Side chains at a nanobody interface with an SCP2 domain

A proline, flanked in its loop by a glutamate, marks the site a nanobody covers on an archaeal SCP2 domain-containing protein.

Target sequence: MNLKNFLITLMSISLSEKSKKYVEKNKISKLFIDIKFFEETCTQIYEPFISIITNNDLKNWEKNEKVSMKNLTLYISDSFLKIFGKLDEYQLEIGGFLKKILILTNVEPIIKNICKTN

Starting nanobody: QVQLQESGGGLVQPGGSLRLSCAASGSSFSLMSFGWYRQPPGKQREWVATILRLGRTDYADSVKGRFAISRDNAKNTVYLQMNDLKPEDTAVYYCNAFVGGENSWGQGTQVTVSS

Backbone model:
């Protein structure tokens, strides 16, 4: 028997004070974690990307893994789970360049070099 | 919004060293990951090194052991220490910052390795 199967895995969402205020001010109740792909020549970057779910048609997400806290549900893409796995905690912060965005801070991007060196 | 400014490029002889700096203006520096890329004359831009927000680094095989990327969160600056420089390291070097699916590029700094 695998000990991991015997333990209850708890997933949680951790919001910084800034991200908590942002979520409350903008009345955000549903988030989606996916992967954004960036490629520059021979380098591929797979980075977690958070978007806000703004419509009430949840059929697109009803089969996705999810984690909830009071007034906020985070839906997790199959692609994210395949690449990064399940997390015990999803830590969110506000950041970004041009506009404020929610950032998953406890996961680092994956970088691949797909060309020959020299 | 984040703006990146590279500095420290120049002309150096083979076997020499240079230290490039990338000053980032704006907020959220500690949340960002950074990379150095270079564009040799007549070639496509290529990856050199990356430093992630949690401090993990990675390097292109061609520069491993010669180049070192680092960051100073107090100064909002990323560095590329380049040692044992070779003529094939001649390129315009670009700083790139990325976070949350967004990225930004500097304007580049020229490094020329020639006798």
């Amino acid at each position: 028997m695998n000990l991991k199967n015997f333990l209850i895995t708890l997933m949680s969402i951790s919001l910084s004070e800034k991200s908590k205020k942002y979520v409350e001010k903008n009345k955000i109740s549903k988030l989606f974690i996916d992967i954004k792909f960036f490629e520059e020549t021979c380098t591929q970057i797979y980075e977690p990307f958070i978007s806000i779910i703004t419509n009430n048609d949840l059929k697109n997400w009803e089969k996705n893994e999810k984690v909830s806290m009071k007034n906020l549900t985070l839906y997790i893409s199959d692609s994210f789970l395949k690449i990064f796995g399940k997390l015990d905690e999803y830590q969110l912060e506000i950041g970004g360049f041009l506009k404020k965005i929610l950032i998953l801070t406890n996961v680092e991007p994956i970088i691949k070099n797909i060309c020959k060196t020299n | 919004q984040v703006q990146l400014q590279e500095s420290g490029g120049g002309l150096v002889q083979p076997g020499g060293s240079l230290r490039l700096s990338c000053a980032a203006s704006g907020s959220s520096f500690s949340l960002m990951s950074f990379g150095w890329y270079r564009q040799p004359p007549g070639k496509q831009r290529e990856w050199v090194a990356t430093i992630l927000r949690l401090g993990r680094t990675d390097y292109a095989d061609s520069v491993k052991g010669r180049f070192a990327i680092s960051r100073d969160n107090a100064k909002n600056t990323v560095y590329l220490q380049m040692n044992d420089l070779k003529p094939e390291d001649t390129a315009v070097y670009y700083c790139n910052a990325f976070v949350g699916g967004e990225n930004s590029w500097g304007q580049g700094t020229q490094v020329t390795v020639s006798s």

All structures and outcomes here come from computer prediction, with nothing measured in a laboratory. Numbering runs sequentially along each chain and follows no antibody scheme. Each round makes substitutions in the binder and is compared with the reference, the best design up to that point.

Q: Round 1 is S28Q+T50A+A97N. Binder S28 in CDR1 grazes target G95 and G96, T50 in CDR2 rests on target I111, and A97 in CDR3 brushes target F97. Does this make the binder bind better?

A: No, predicted binding is far worse, and the starting design remains the reference. No reliable bound arrangement emerges, so contacts cannot show which substitution is responsible.

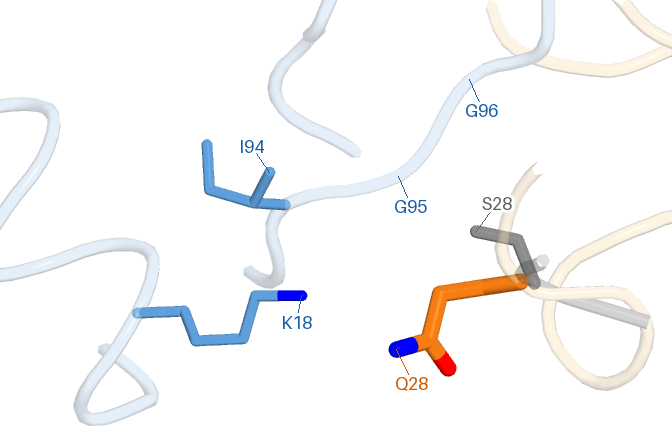
S28Q near target I94, G95 and G96, with the old side chain gray, the new one orange and target residues blue. Throughout, dashed lines are the polar contacts of just the one model drawn; the discussion ignores those that don't recur across predictions.

Q: Round 2 is L54S+E102Q+N103Q. In CDR2, L54 lies against target E108 and hydrogen-bonds to it through the backbone. In CDR3, E102 touches target F97 and I101 and bonds to the F97 backbone, while N103 meets target F38. Should I expect binding to stay intact, or change?

A: Expect a change for the better; this becomes the reference. S54 hydrogen-bonds to target E108, and both glutamines keep their predecessors' contacts. A hydroxyl suits a carboxylate, and losing a negative charge may help near an acidic surface, but no substitution can be credited alone.

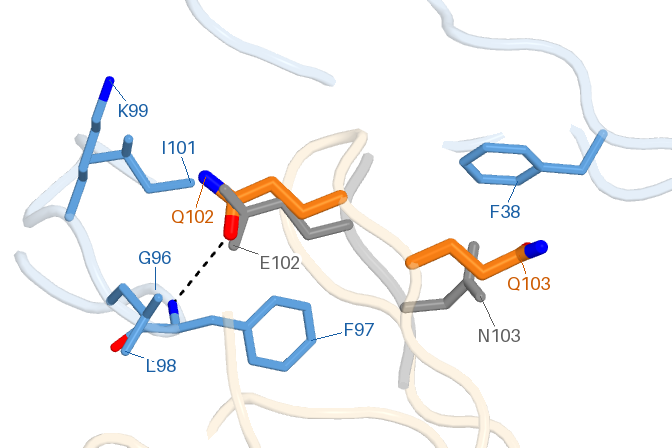
E102Q+N103Q beside target F38, F97 and I101.

Q: Round 3 is L52F, in CDR2, where the leucine leans on target E108. Does it improve, impair or maintain binding?

A: It likely maintains it, and the reference stands. F52 extends to target P109 and I111, while binder W47 shifts from target N113 to I111. The ring fits, though the broader contact brings no predicted gain.

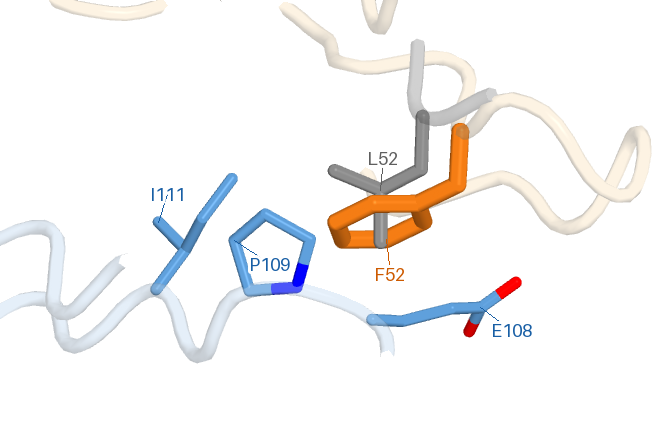
L52F with target E108, P109 and I111.

Q: Round 4 is V99L+Q102H, in CDR3. V99 touches target F97 and I103 and makes a backbone hydrogen bond to target E47. Q102 contacts target F97 and I101, bonding to the F97 backbone. Does the variant show enhanced affinity?

A: No, predicted affinity is comparable, so neither is kept. L99 meets target G95 and I103, and H102 retains only target I101. Both hydrogen bonds go, suggesting that they are dispensable or compensated.

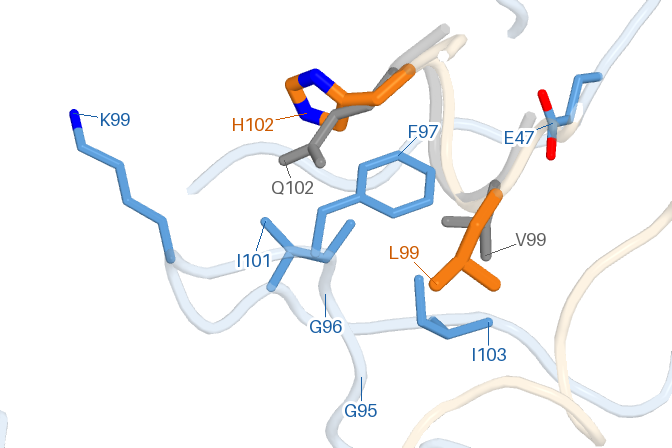
V99L+Q102H among target E47, G95, F97, I101 and I103.

Q: Round 5 is S27P+S54T+R56Y. S27 in CDR1 skims target G96 and F97. In CDR2, S54 hydrogen-bonds to target E108 and R56 lies against it. Does this variant bind more tightly?

A: No; modelled binding is weaker, and the variant is dropped. P27 stays peripheral and T54 keeps the hydrogen bond, but Y56 finds no lasting partner. Removing a positive charge beside target E108 is a plausible cause, although the other substitutions may contribute.

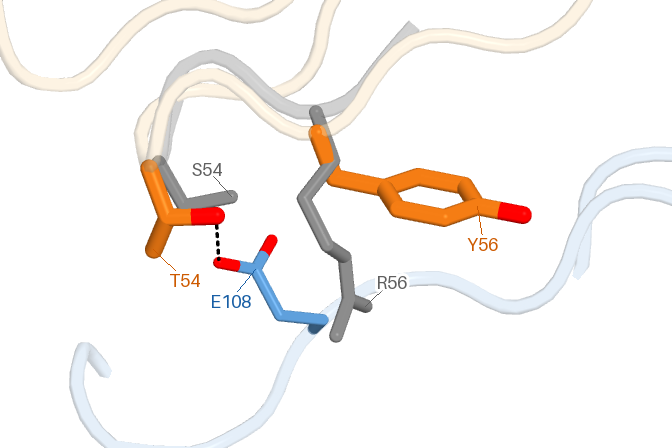
S54T+R56Y beside target E108.

Q: Round 6 is L31I+L52A. L31 in CDR1 spans target E93 and I103, and L52 rests on target E108. Is binding impaired?

A: Yes, the prediction is impaired binding, so the reference holds. I31 keeps target I103 but loses E93, and A52 scarcely reaches target E108. Thinner packing at either position could explain the loss.

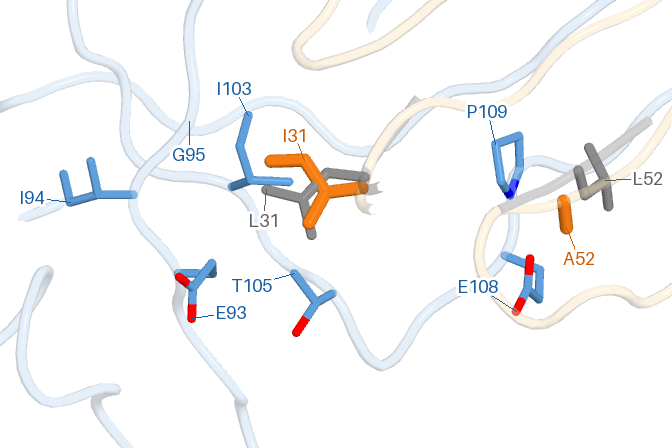
L31I+L52A with target E93, I103 and E108.

Q: Round 7 is T50V+G101V. T50 sits on target I111, and the backbone of G101 in CDR3 hydrogen-bonds to target E47. Does the pair make binding better?

A: No, predicted binding stays about the same, and neither is retained. V50 still meets target I111, so the threonine hydroxyl seems unnecessary. V101 gives up the bond but touches target F49, perhaps an even trade.

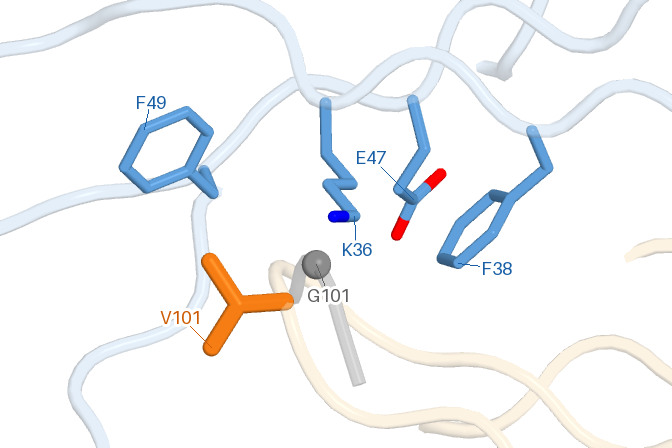
G101V near target F38, E47 and F49.

Q: Round 8 is S28D. In the reference, S28 touches target G95 and hydrogen-bonds to the backbone of target G96. Should I expect binding to change?

A: Expect it to stay intact, with the reference unchanged. D28 keeps those contacts and adds a salt bridge to target K100. Exposed charge pairs often gain little because water competes for them, which may apply here.

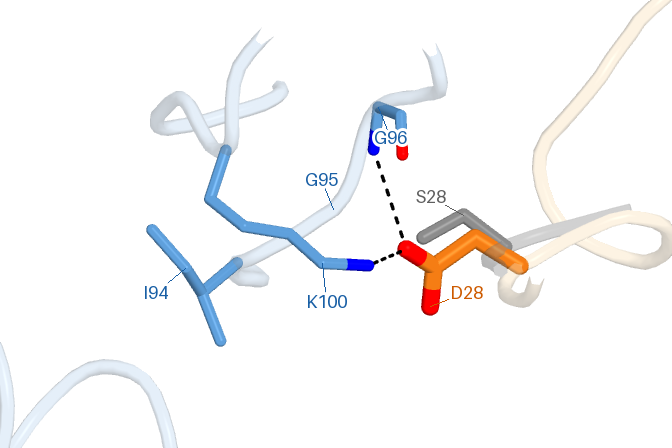
S28D with target G95, G96 and K100.

Q: Round 9 is V99I. The valine contacts target F97 and I103, with its backbone bonded to target E47. Is binding improved, impaired or maintained?

A: Likely maintained, so valine stays. I99 loses the bond but adds target G95 and G96 to its neighbours, and binder S27 bonds to target K100. The position seems to accept a slightly larger aliphatic group without rewarding it.

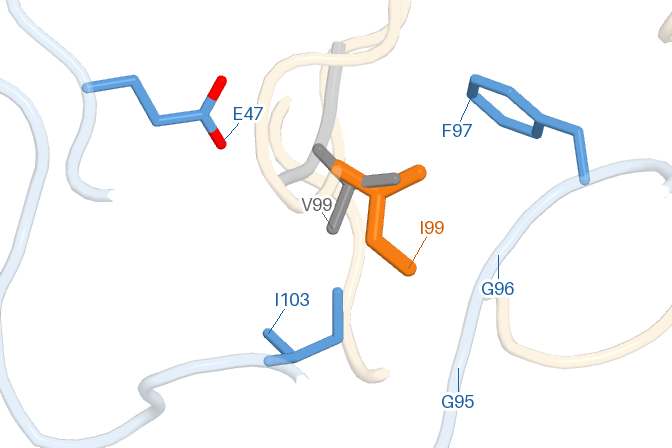
V99I among target E47, G95, G96, F97 and I103.

Q: Round 10 is Q102V. The glutamine lies along target F97 and I101 and bonds to the F97 backbone. Is affinity enhanced over the reference?

A: No, computed affinity is comparable, and glutamine stays. V102 only brushes target F38, E47 and I101. Together with round 4, this suggests that the glutamine's hydrogen bond contributes little.

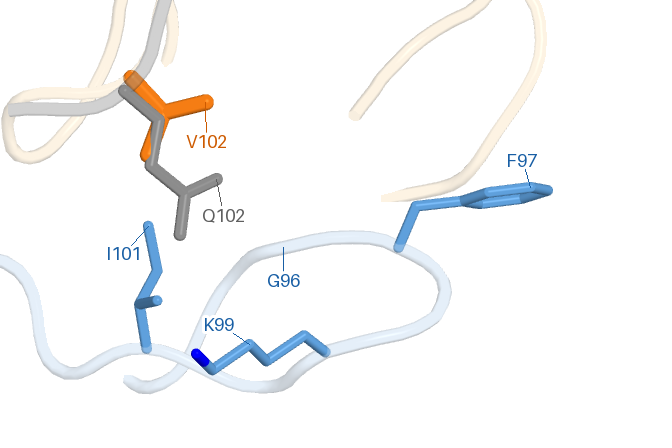
Q102V near target G96, F97 and I101.

Q: Round 11 is V99R+G100L+Q103Y, all in CDR3. The backbones of V99 and G100 bond to target E47, V99 also touches target F97 and I103, and Q103 meets target F38. Does the variant bind more tightly?

A: No; predicted binding is much weaker, and it is discarded. The binder has no dependable placement on the target. These larger side chains may crowd the loop, or glycine's flexibility may be needed, but the causes cannot be separated.

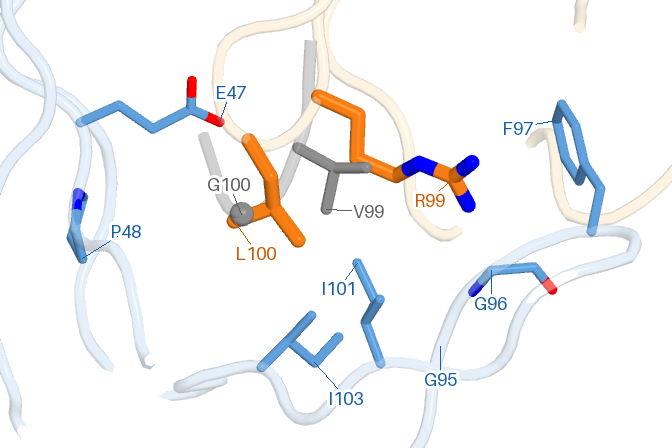
V99R+G100L near target E47, P48, F97 and I103.

Q: Round 12 is S27N+S28Y, in CDR1. S27 grazes target G96 and F97, while S28 touches target G95 and bonds to the G96 backbone. Is binding impaired?

A: No, it is predicted to be preserved, and the reference stands. N27 skims target G96, and Y28 covers target G95 and G96 without the hydrogen bond. Binder M32, V99 and Q102 all lose target F97, suggesting that this edge of the site is forgiving.

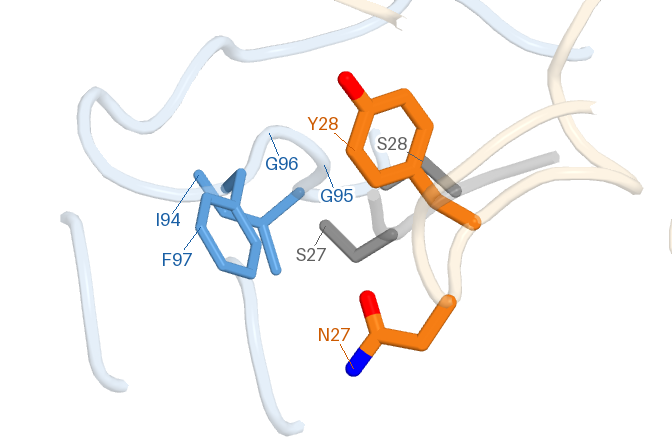
S27N+S28Y beside target G95, G96 and F97.

Q: Round 13 is L52F+Q103N. L52 leans on target E108, and Q103 on target F38. Does this make binding better?

A: No, modelled binding stays about the same, so neither is adopted. F52 again reaches target E108, P109 and I111, and N103 keeps target F38. Since L52F alone is also neutral, amide length at binder position 103 probably matters little.

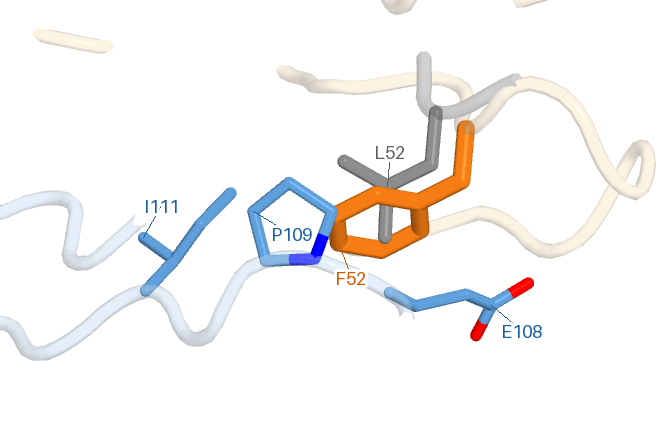
L52F against target E108, P109 and I111.

Q: Round 14 is F98L, in CDR3, where the ring sits against target I45 and P109. Should I expect binding to stay intact, or change?

A: Expect a change for the better, giving a new reference. L98 keeps both partners and adds target F38. Binder S33 and L52 now reach target P109, and binder R53 bonds to the target T105 backbone, while M32 and V99 leave target F97. The smaller, more flexible side chain may let the binder settle closer around the proline.

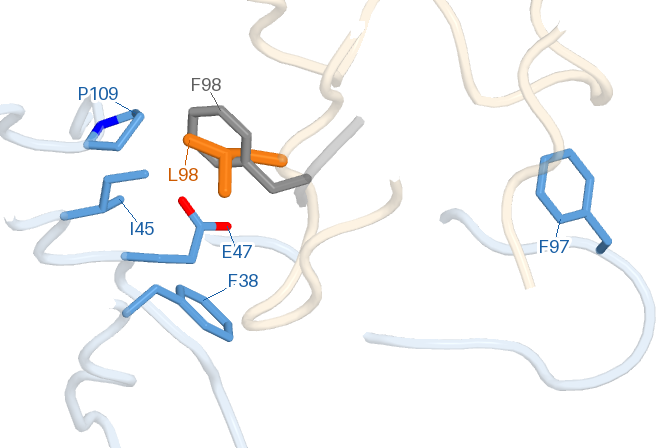
F98L among target F38, I45 and P109.

Q: Round 15 is S33T, in CDR1, where the serine touches target P109. Does it improve, impair or maintain binding?

A: It likely maintains it, leaving the reference as it is. T33 still meets the proline, but binder L52 loses it, and framework Y37 loses target E40. Any benefit from the extra methyl group may be offset by such shifts.

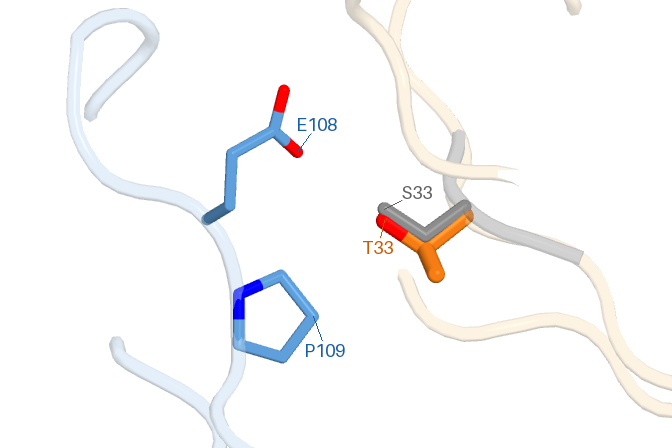
S33T beside target E108 and P109.

Q: Round 16 is R53P+V99Y. R53 in CDR2 hydrogen-bonds to the backbone of target T105 and V107, and through its own backbone to target E108. V99 rests on target I103. Is affinity enhanced?

A: No, predicted affinity is greatly diminished, and the pair is rejected. P53 has no stable contact, as fits a residue unable to donate hydrogen bonds. Y99 leaves target I103 for G95, G96 and I101, and binder S33 and L98 lose target P109. Either substitution could be unseating the binder.

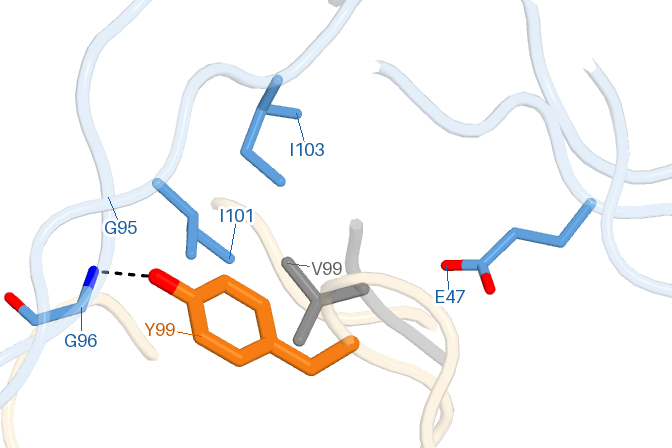
V99Y among target G95, G96, I101 and I103.

Q: Round 17 is S33T+L52F. S33 touches target P109, and L52 contacts target E108 and P109. Does the variant bind more tightly than the reference?

A: Yes, it is predicted to bind more tightly and becomes the reference. T33 stays on target P109, F52 adds target I111, and binder R56 forms a salt bridge with target E108. Each substitution is neutral alone, although L52F is tested alone only before F98L. The ring may therefore benefit from binder T33, L98 or both.

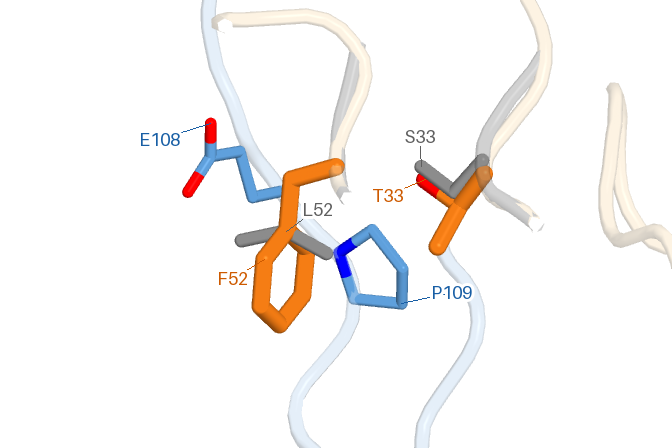
S33T+L52F with target E108 and P109.

The round 17 design is the overall best, carrying S33T+L52F+L54S+F98L+E102Q+N103Q. Its interface is modelled with confidence, and its predicted binding is far better than at the start.

Final nanobody: QVQLQESGGGLVQPGGSLRLSCAASGSSFSLMTFGWYRQPPGKQREWVATIFRSGRTDYADSVKGRFAISRDNAKNTVYLQMNDLKPEDTAVYYCNALVGGQQSWGQGTQVTVSS

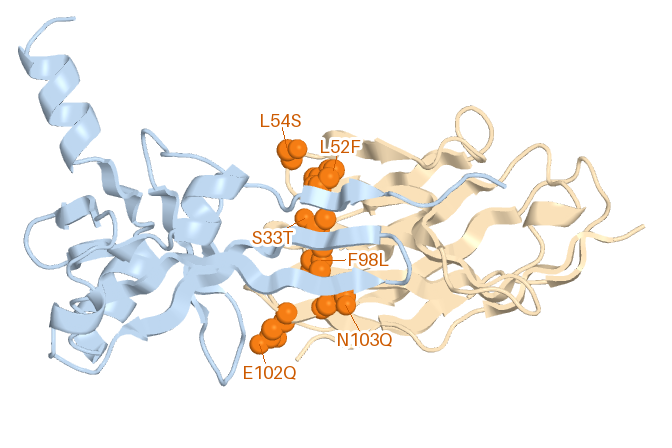
The whole final complex, with the target pale blue, the binder pale orange and side chains that differ from the start as orange spheres.

The predictions favor close, largely nonpolar packing around target P109, I111, I45 and F38. Leucine at binder position 98 has the clearest support, and in its company threonine at 33 with phenylalanine at 52 does well. Around target E108 and the adjoining backbone, the favored design offers hydrogen-bond donors and positive charge through binder R53, S54 and R56.

It also keeps binder L31 and a modest aliphatic residue at 99 against target I103, the G100 backbone against target E47, and framework R45 paired with target E40, a contact no substitution tests directly. Binder positions 27, 28 and 102 tolerate variety with little reward.

The predictions argue against alanine at binder position 50 or 52, losing either CDR2 arginine, and bulky residues at 99 and 100, with the caution that each appears only alongside other substitutions.